User: The target is BTB/POZ domain-containing protein At4g08455 from Arabidopsis thaliana.

Target sequence: MRCISCREEYLPRNAGTCKECYVEAGETEEELKREIDDLKAKVAFLRLSSSLDHGTSSTSRSFTDVVLIASEDNAGSPPIPAHKSVLVSRSPVFKAMLENEMEESLSGTIKISDVSYDALRTFVYYLYTAEACLDEQMACDLLVMSEKYQVKHLKSYCERFLVTKLSPDNSLMTYAFAHQHNAKHVLDAALSQIVENMDKLTKREEYMELVEKDPRLIVEIYEAYLSKQVNTAAGGTSTSKTS

Starting antibody Fv, with heavy (HC) and light (LC) chains each numbered sequentially: VH: EVQLVESGAEVKKPGSSVKVSCKASGETFIDYTISWVRQAPGQGLEWMGRIMPIWGNAKYAQKFQGRVTITADESTSTAYMELSSLRSEDTAVYYCARSQMMKWKHGFDYWGQGTTVTVSS VL: QSALTQPASVSGSLGQSVTISCTGTSSDVGGHNYVSWYQQHPGKAPNLMIYDVSKRSGVSNRFSGSKSGNTASLTISGLQAEDEADYYCSSYTDSTKWVFGGGTKLTVL

The predicted pose of the binder on its target:
Amino acid sequence: MRCISCREEYLPRNAGTCKECYVEAGETEEELKREIDDLKAKVAFLRLSSSLDHGTSSTSRSFTDVVLIASEDNAGSPPIPAHKSVLVSRSPVFKAMLENEMEESLSGTIKISDVSYDALRTFVYYLYTAEACLDEQMACDLLVMSEKYQVKHLKSYCERFLVTKLSPDNSLMTYAFAHQHNAKHVLDAALSQIVENMDKLTKREEYMELVEKDPRLIVEIYEAYLSKQVNTAAGGTSTSKTS
Amino acid sequence: EVQLVESGAEVKKPGSSVKVSCKASGETFIDYTISWVRQAPGQGLEWMGRIMPIWGNAKYAQKFQGRVTITADESTSTAYMELSSLRSEDTAVYYCARSQMMKWKHGFDYWGQGTTVTVSS
Amino acid sequence: QSALTQPASVSGSLGQSVTISCTGTSSDVGGHNYVSWYQQHPGKAPNLMIYDVSKRSGVSNRFSGSKSGNTASLTISGLQAEDEADYYCSSYTDSTKWVFGGGTKLTVL
């Protein structure tokens, strides 16, 4: 058997790739990981405000010029220091808030109610780094925040994560969530999951609850199901799929 | 850390009603499933019902059907449980609890602190 | 009144392992039902330890869940004094309702 990369003959343990080419690909991957770590370190260094707040240095200047506060009536949530320049460059909503002499611009305080401290901290971290540590709930919280603050890159990031977590068991709830929050990629993926499992899902009481509450969503599901059945049965219909 | 805050303790007379509130934090309140679970003194946990704010419907345990009403107000991020025709057996701690949107069948990841309701004559 | 059967109490010595059972039916445990486990210390709200067979984030590796037939099990290895509490199982049933087990008091000897 010949390696598809170097054309050398080898025993067929790793189909199409010899051991030397496989190792070289692994080394290239490790180099790219180190470059990513270097870039992360540079971004973390540029966010000195949090580090300076925890340091023992006599230099107490953080160069931050705004604080974000989760929940207006929460005495236990620490303020999150940030830079107006970062906020306005990443969010048209913060741009409008901070450039138009609104109360937040003058006071240097942005109060964000109806969000947990952890969600707000993760959101701010994303604005600085383009990264977030997600689980299913954090992805939902950040997706909603990304829509509110018009951070399209974060919305796409959260949507891709949620799609990887779809299953038949969560598909109906996720579909309703995606519909409520205009999450088109999650919506399409959830709809596909529902259609593929329609015969099981229609037997569950939660499907009947959705029928009673929002028939519009059920019509969309059923139309997608019917379009798939027509396309798989004959392939002769001119009916286009709804999406 | 505390994301569900319940209303304060109540003392009620038999035959009256009680309405317990549960204020949730987070921008996805409509997407949570909120359940109510009670625990009588020295007893176990008993599921009473739930609401899915995004669906706007409630489902109740058979034992409480007709006496319990669970509602949600998205504008205030608050769920409510009202139990009518109170009896001494309704003396308990009443918890609100939430399920995550994508793991809503997997259990209750956050609980309120509990509201003590005492029904005495 | 619980729909799921748990032993009323279990005990174990420090460093040992205990297993708490939760028995139901094919419509609440034995099917594709999710079973969760909660720890409750006196005067406190329950705390989710296991959802389905997975630990909640931040829960010690000493806690594990399993399920076989109509019985779910919580196993606590390397018992510590702080593990002394009440433990409840719960399931999401095929009728879209939750049920709890009667609870198990764990005593650490």
């Amino acid at each position: 058997m010949r390696c598809i990369s170097c054309r050398e003959e080898y025993l067929p343990r790793n189909a199409g790739t010899c051991k030397e080419c496989y190792v070289e690909a692994g080394e290239t991957e490790e180099e790219l990981k180190r470059e990513i770590d270097d870039l992360k370190a540079k971004v973390a260094f540029l966010r000195l405000s949090s580090s300076l707040d925890h340091g023992t240095s006599s230099t107490s200047r953080s160069f931050t010029d705004v604080v974000l506060i989760a929940s207006e009536d929460n005495a236990g949530s620490p303020p999150i220091p940030a830079h107006k320049s970062v906020l306005v460059s990443r969010s048209p909503v913060f741009k409008a808030m901070l450039e138009n002499e609104m109360e937040e611009s003058l006071s240097g305080t942005i109060k964000i109610s109806d969000v947990s401290y952890d969600a707000l901290r993760t959101f701010v971290y994303y604005l600085y780094t383009a990264e977030a540590c997600l689980d299913e709930q954090m992805a939902c919280d950040l997706l909603v925040m990304s829509e509110k603050y018009q951070v399209k890159h974060l919305k796409s990031y959260c949507e891709r994560f949620l799609v990887t977590k779809l299953s038949p068991d969560n598909s109906l709830m996720t579909y309703a969530f995606a519909h409520q929050h205009n999450a088109k990629h999650v919506l399409d993926a959830a709809l596909s999951q529902i259609v593929e499992n329609m015969d099981k899902l229609t037997k569950r009481e939660e499907y009947m609850e959705l029928v009673e509450k929002d028939p519009r969503l059920i019509v969309e599901i059923y139309e997608a199901y019917l379009s798939k059945q027509v396309n798989t049965a004959a392939g002769g219909t001119s009916t286009s799929k709804t999406s | 850390e505390v994301q569900l805050v319940e209303s304060g303790a109540e003392v009620k007379k038999p035959g009256s009603s009680v309405k317990v509130s549960c204020k949730a934090s987070g921008e996805t309140f409509i997407d949570y499933t909120i359940s109510w679970v009670r625990q009588a003194p020295g007893q176990g946990l008993e599921w009473m019902g739930r609401i899915m704010p995004i669906w706007g419907n409630a489902k109740y345990a058979q034992k409480f059907q007709g006496r319990v009403t669970i509602t949600a107000d998205e504008s205030t991020s608050t769920a409510y449980m009202e139990l009518s025709s109170l009896r001494s057996e309704d003396t308990a701690v009443y918890y609100c609890a939430r399920s995550q949107m994508m793991k809503w069948k997997h259990g209750f990841d956050y609980w309120g602190q509990g509201t003590t309701v005492t029904v005495s004559s | 009144q619980s729909a799921l059967t748990q032993p009323a109490s279990v005990s174990g010595s420090l460093g040992q392992s205990v297993t708490i059972s939760c028995t139901g039916t094919s419509s609440d445990v034995g099917g594709h039902n999710y079973v969760s486990w909660y720890q409750q210390h006196p005067g406190k709200a329950p705390n989710l330890m296991i959802y389905d067979v997975s630990k909640r984030s931040g829960v010690s590796n000493r806690f594990s869940g399993s399920k076989s037939g109509n019985t779910a099990s919580l196993t606590i290895s390397g018992l510590q004094a702080e593990d002394e509490a009440d433990y409840y199982c719960s399931s999401y049933t095929d009728s879209t309702k939750w049920v709890f087990g009667g609870g198990t008091k764990l005593t650490v000897l």

Expert: Every structure and effect on binding described here is computed, not measured in an experiment.

User: What does LC Y92H do?

Expert: This mutant scores below the starting design, which remains the reference. LC Tyr92, in CDR-L3, hydrogen-bonds to target Glu206. The shorter histidine may not reach that carboxylate, but the mutant cannot be placed reliably, so this is an inference.

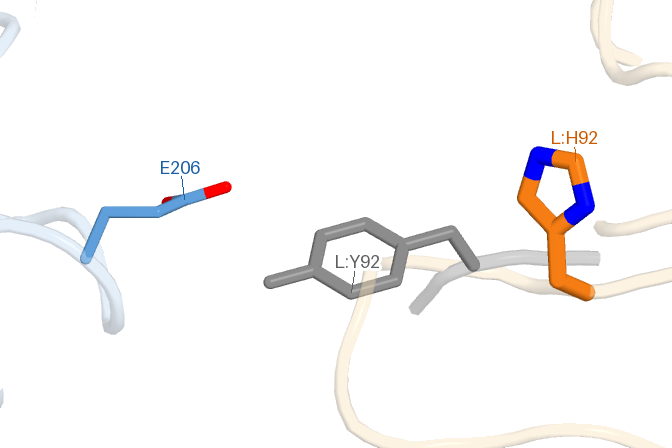
LC Y92H beside target Glu206, with the old side chain gray, the new one orange and the target blue. Only one of the repeated predictions is pictured each time, with dashes for its possible hydrogen bonds; some don't hold up in repeat predictions, and the text doesn't count them.

User: What about HC M52I together with HC N57T?

Expert: The pair is far superior by the score and becomes the reference. Both positions lie in CDR-H2. HC Ile52 rests against target Met173, as methionine does, while HC Thr57 forms a hydrogen bond to target Glu209, which asparagine only grazes. That bond and the stiffer, beta-branched side chains may outweigh the hydrogen bonds lost at HC Tyr32 and Lys105, though neither substitution can be credited alone.

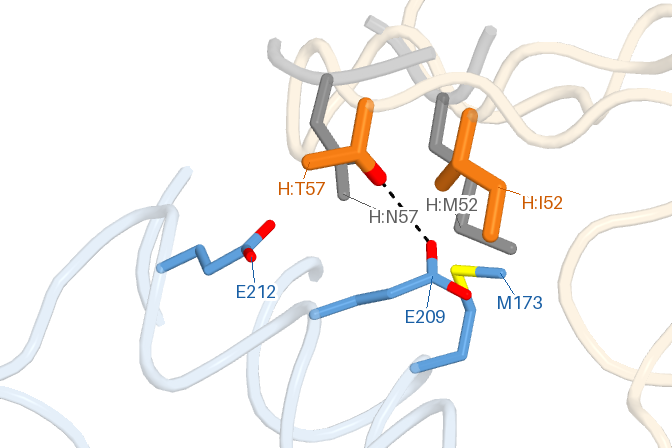
HC M52I and N57T with target Met173, Glu209 and Glu212.

User: How does HC R50H with HC T57N fare?

Expert: It underperforms badly in silico, so the reference stands. In CDR-H2, HC Arg50 forms a salt bridge with target Glu209, and HC Thr57 hydrogen-bonds to the same residue. Histidine is shorter than arginine and mostly neutral, so the pair may remove both links, but there is no dependable pose to confirm it.

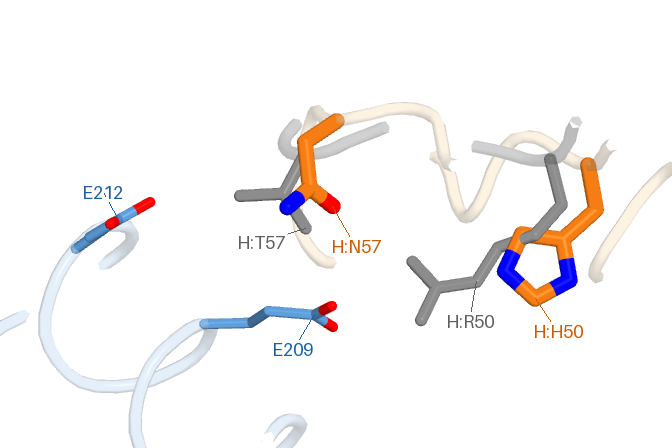
HC R50H and T57N with target Glu209 and Glu212.

User: And HC G26L?

Expert: It scores about level with the reference and is not kept. HC Gly26, in CDR-H1, only brushes target Val115 and Ser116, whereas leucine settles against both. Meanwhile HC Trp55 loses contact with target Glu209 and Leu210, which may cancel the gain.

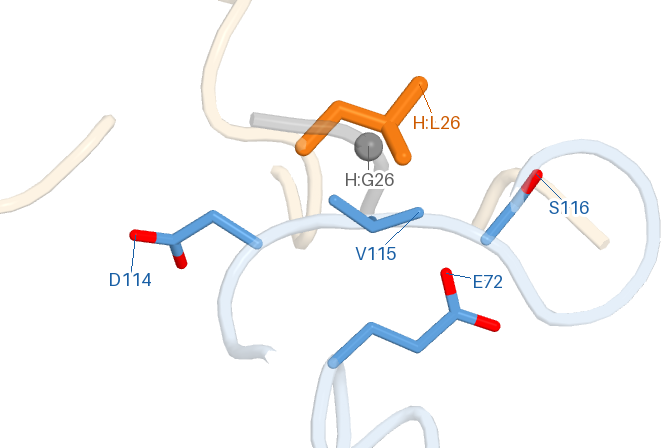
HC G26L near target Glu72, Asp114, Val115 and Ser116.

User: What happens with HC W55Y plus HC T57N?

Expert: The modelled interaction gets much weaker, and both are dropped. HC Trp55 spreads its CDR-H2 ring across target helix residues including Leu172, Met173, Leu210 and Lys213. Tyrosine probably covers less of that surface, and asparagine may forfeit the bond to target Glu209. The mutant's placement is uncertain, and the two effects cannot be separated.

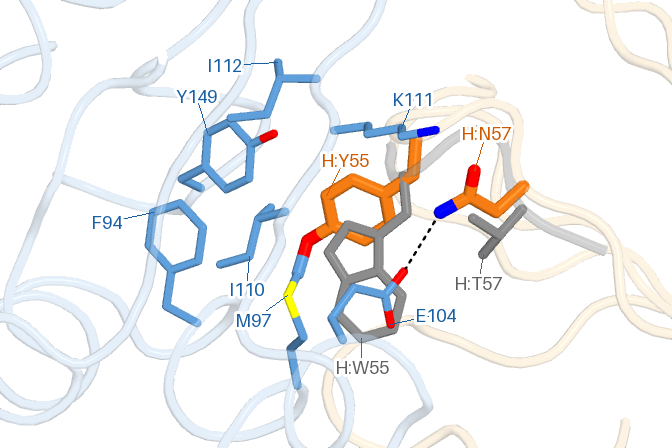
HC W55Y and T57N, with the old binder overlaid on the new pose, near target Phe94, Met97, Ile110 and Tyr149.

User: What is the effect of HC E27G?

Expert: This mutant is expected to be a stronger binder and becomes the reference. HC Glu27, in CDR-H1, lies against target Asp114 and shares a backbone hydrogen bond with it, while glycine only skims that loop. Losing contacts does not explain a gain. Possibly it helps to remove a negative charge beside the aspartate, or to free the backbone.

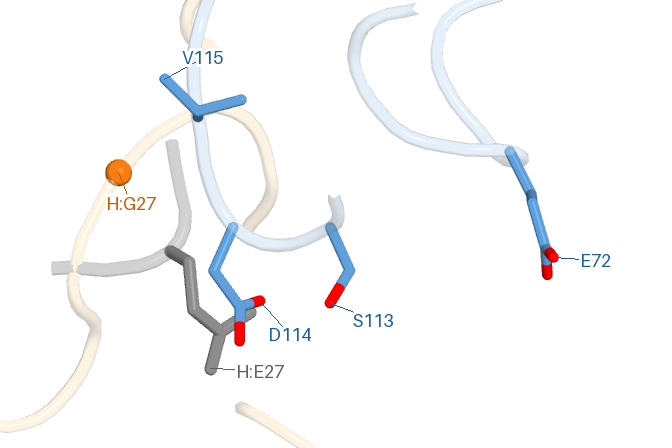
HC E27G with target Glu72, Ser113, Asp114 and Val115.

User: How about LC T96G?

Expert: The modelled interaction is essentially unchanged, so threonine stays. In the reference, LC Thr96 of CDR-L3 touches target Glu205 and hydrogen-bonds to it. Glycine gives up nearly all of that, suggesting that the bond contributes little or that shifts elsewhere compensate.

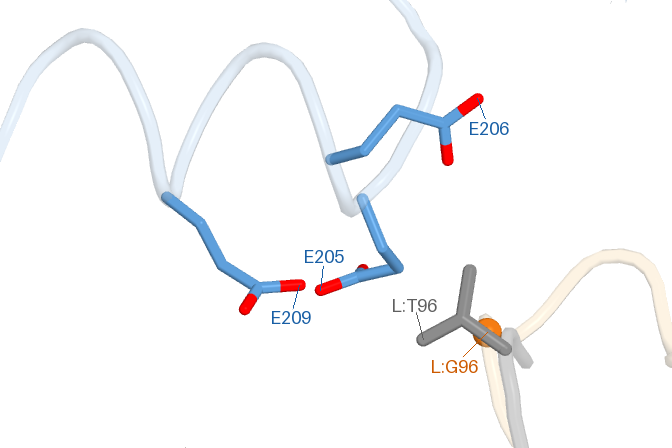
LC T96G with target Glu205, Glu206 and Glu209.

User: What does LC Y34N do?

Expert: It performs about the same in silico and is not carried forward. LC Tyr34, in CDR-L1, leans on target Asp169 and hydrogen-bonds to it, whereas asparagine hardly reaches it. New contacts elsewhere, including a salt bridge from HC Arg50 to target Glu205, may offset the loss.

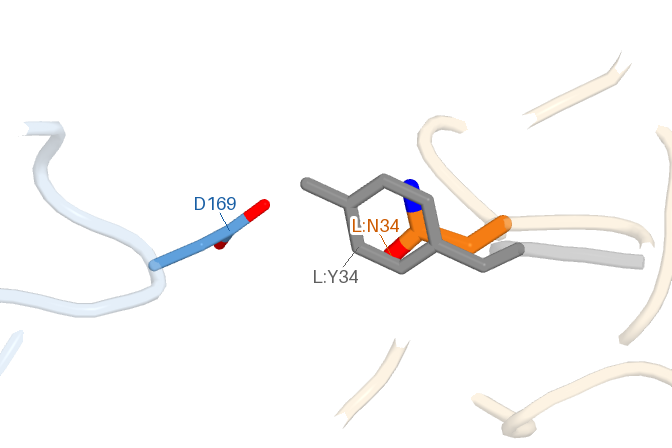
LC Y34N beside target Asp169.

User: And LC T96M?

Expert: By the score it roughly ties with the reference, which stays. Methionine trades the hydrogen bond to target Glu205 for packing along target Arg204 and Glu205. The longer side chain seems to fit without adding any net benefit.

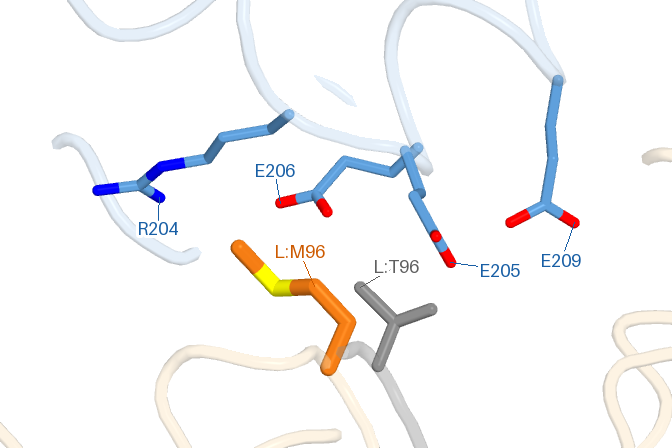
LC T96M with target Arg204, Glu205, Glu206 and Glu209.

User: How does HC M102H fare?

Expert: It is expected to be a much weaker binder and is set aside. HC Met102, in CDR-H3, nestles among target Glu136, Lys165 and Leu166. A rigid, polar ring may suit this space less well than a flexible, nonpolar chain, although the mutant's pose is too uncertain to show its contacts.

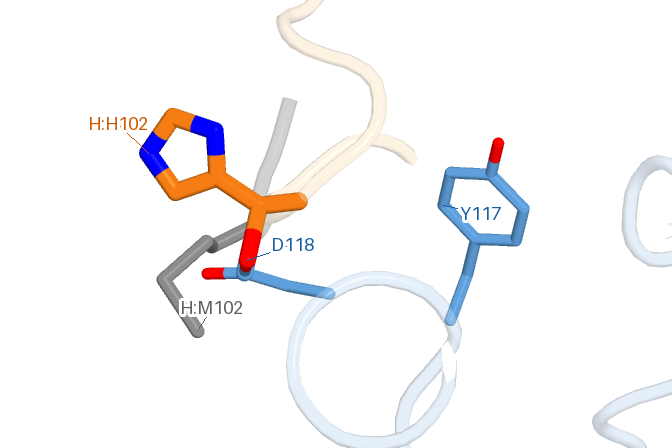
HC M102H, with the old binder overlaid on the new pose, near target Tyr117 and Asp118.

User: What about LC T96S?

Expert: This mutant outperforms the reference in silico and replaces it. Serine still sits against target Glu205 but lacks threonine's hydrogen bond, so local contacts do not explain the result. Elsewhere, HC Met102 gains contact with target Thr174, and HC Trp104 and Lys105 add contacts to target Asp169. Since glycine and methionine are both neutral in effect here, a small polar side chain may be what lets CDR-H3 settle more closely.

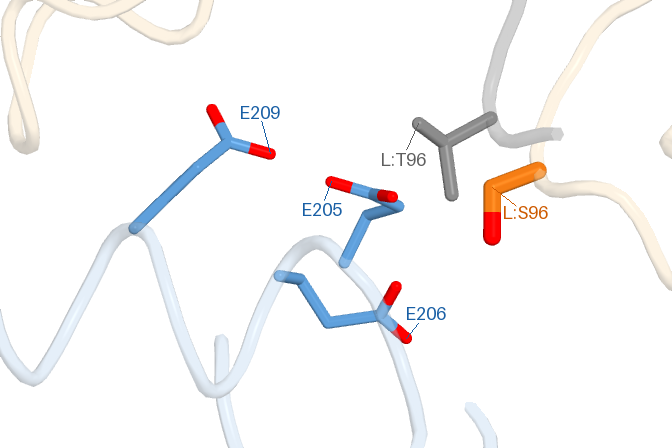
LC T96S with target Glu205, Glu206 and Glu209.

User: What happens with HC T28D?

Expert: It scores slightly below the reference and is not adopted. HC Thr28, in CDR-H1, makes only glancing contact with target Asp114, Val144 and His181. Aspartate presses against that valine and hydrogen-bonds to the histidine. These gains may be outweighed by placing a negative charge near target Asp114, or by the lost salt bridge between HC Lys59 and target Glu205.

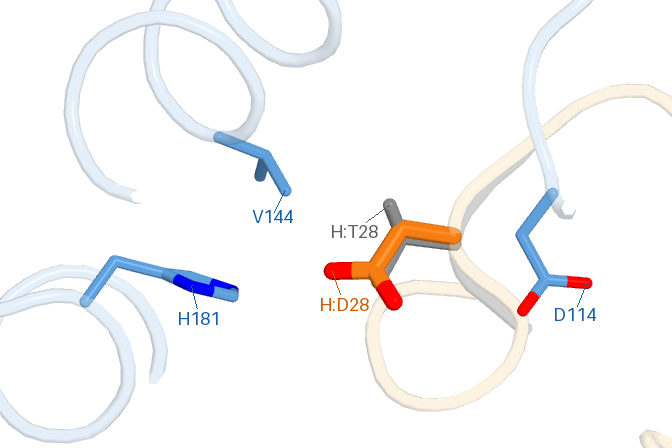
HC T28D with target Asp114, Val144 and His181.

User: And HC K59T combined with HC W104Y?

Expert: The combination is inferior by the score, leaving the reference unchanged. In CDR-H2, threonine loses the salt bridge from HC Lys59 to target Glu205. In CDR-H3, HC Tyr104 keeps tryptophan's contacts with target Met173 and Glu206, but hydrogen-bonds to Glu206 instead of the target's Asp169 backbone. HC Lys105 also loses its salt bridge to target Glu206. Reduced charge pairing is a plausible cause, though neither substitution is isolated.

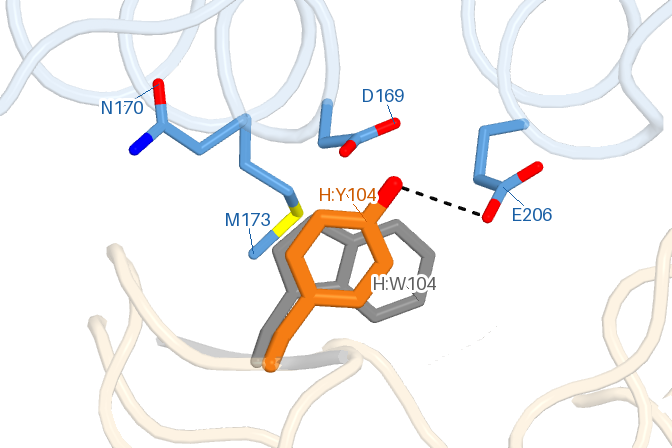
HC W104Y with target Asp169, Asn170, Met173 and Glu206.

User: What is the effect of HC M102N?

Expert: The modelled interaction gets far weaker, so methionine stays. In the reference, HC Met102 contacts target Glu136, Leu162, Lys165, Leu166, Asn170 and Thr174. Asparagine retains only the contact with target Glu136 and a backbone hydrogen bond to target Asn170. Together with the histidine mutant, this suggests that the pocket needs a long, nonpolar side chain.

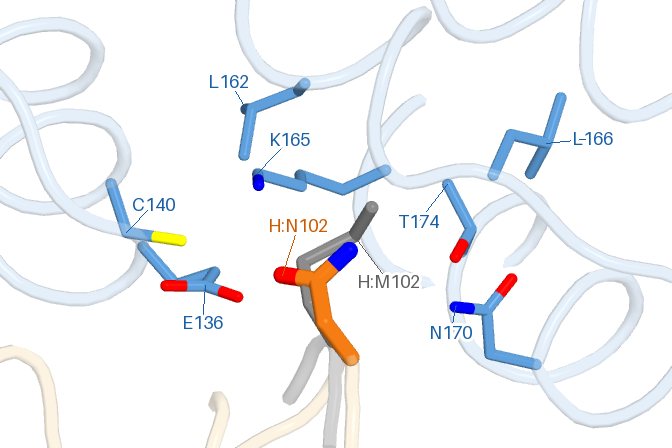
HC M102N with target Glu136, Leu162, Lys165, Leu166, Asn170 and Thr174.

User: Which variant ranks highest overall?

Expert: The one carrying HC E27G, HC M52I, HC N57T and LC T96S. It scores far above the starting design, and its interface is predicted with confidence.

Its sequence: VH: EVQLVESGAEVKKPGSSVKVSCKASGGTFIDYTISWVRQAPGQGLEWMGRIIPIWGTAKYAQKFQGRVTITADESTSTAYMELSSLRSEDTAVYYCARSQMMKWKHGFDYWGQGTTVTVSS VL: QSALTQPASVSGSLGQSVTISCTGTSSDVGGHNYVSWYQQHPGKAPNLMIYDVSKRSGVSNRFSGSKSGNTASLTISGLQAEDEADYYCSSYTDSSKWVFGGGTKLTVL

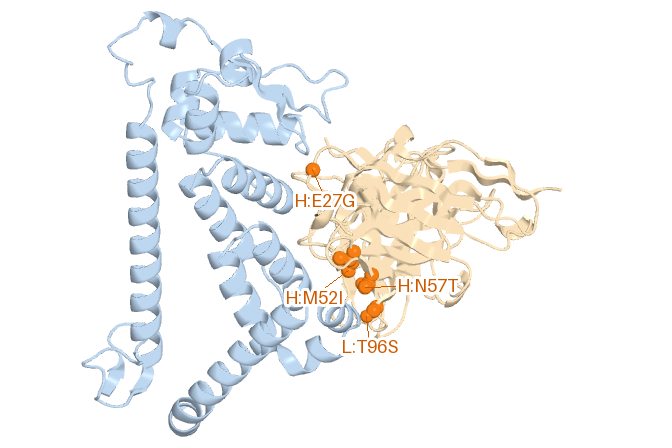
The whole complex, with the target pale blue, the binder pale orange and side chains that differ from the start as orange spheres.

User: What does this target want from a binder?

Expert: The predictions favor a nonpolar core against the target's helices. HC Met102 fills the pocket by target Leu162 and Leu166, while HC Ile52, Trp55, Met101 and Trp104 gather around target Met173. The evidence is clearest at HC 102, where both polar replacements score far lower.

Around that core, they favor positive charges and hydrogen-bond donors facing the target's acidic residues: HC Arg50 and Thr57 for Glu209, HC Lys59 for Glu205, HC Lys103 for Glu136, and HC Lys105 for Asp169 and Glu206. These roles rest on contacts or paired substitutions. Single substitutions support tyrosine over histidine at LC 92 and, at the edges, glycine at HC 27 and serine at LC 96.

The predictions argue against polar residues at HC 102, acidic ones at HC 27 or, mildly, HC 28, and combinations that shrink the tryptophans or strip partners from target Glu205 and Glu209. Extra bulk at HC 26 or LC 96 adds local packing with no predicted gain in binding.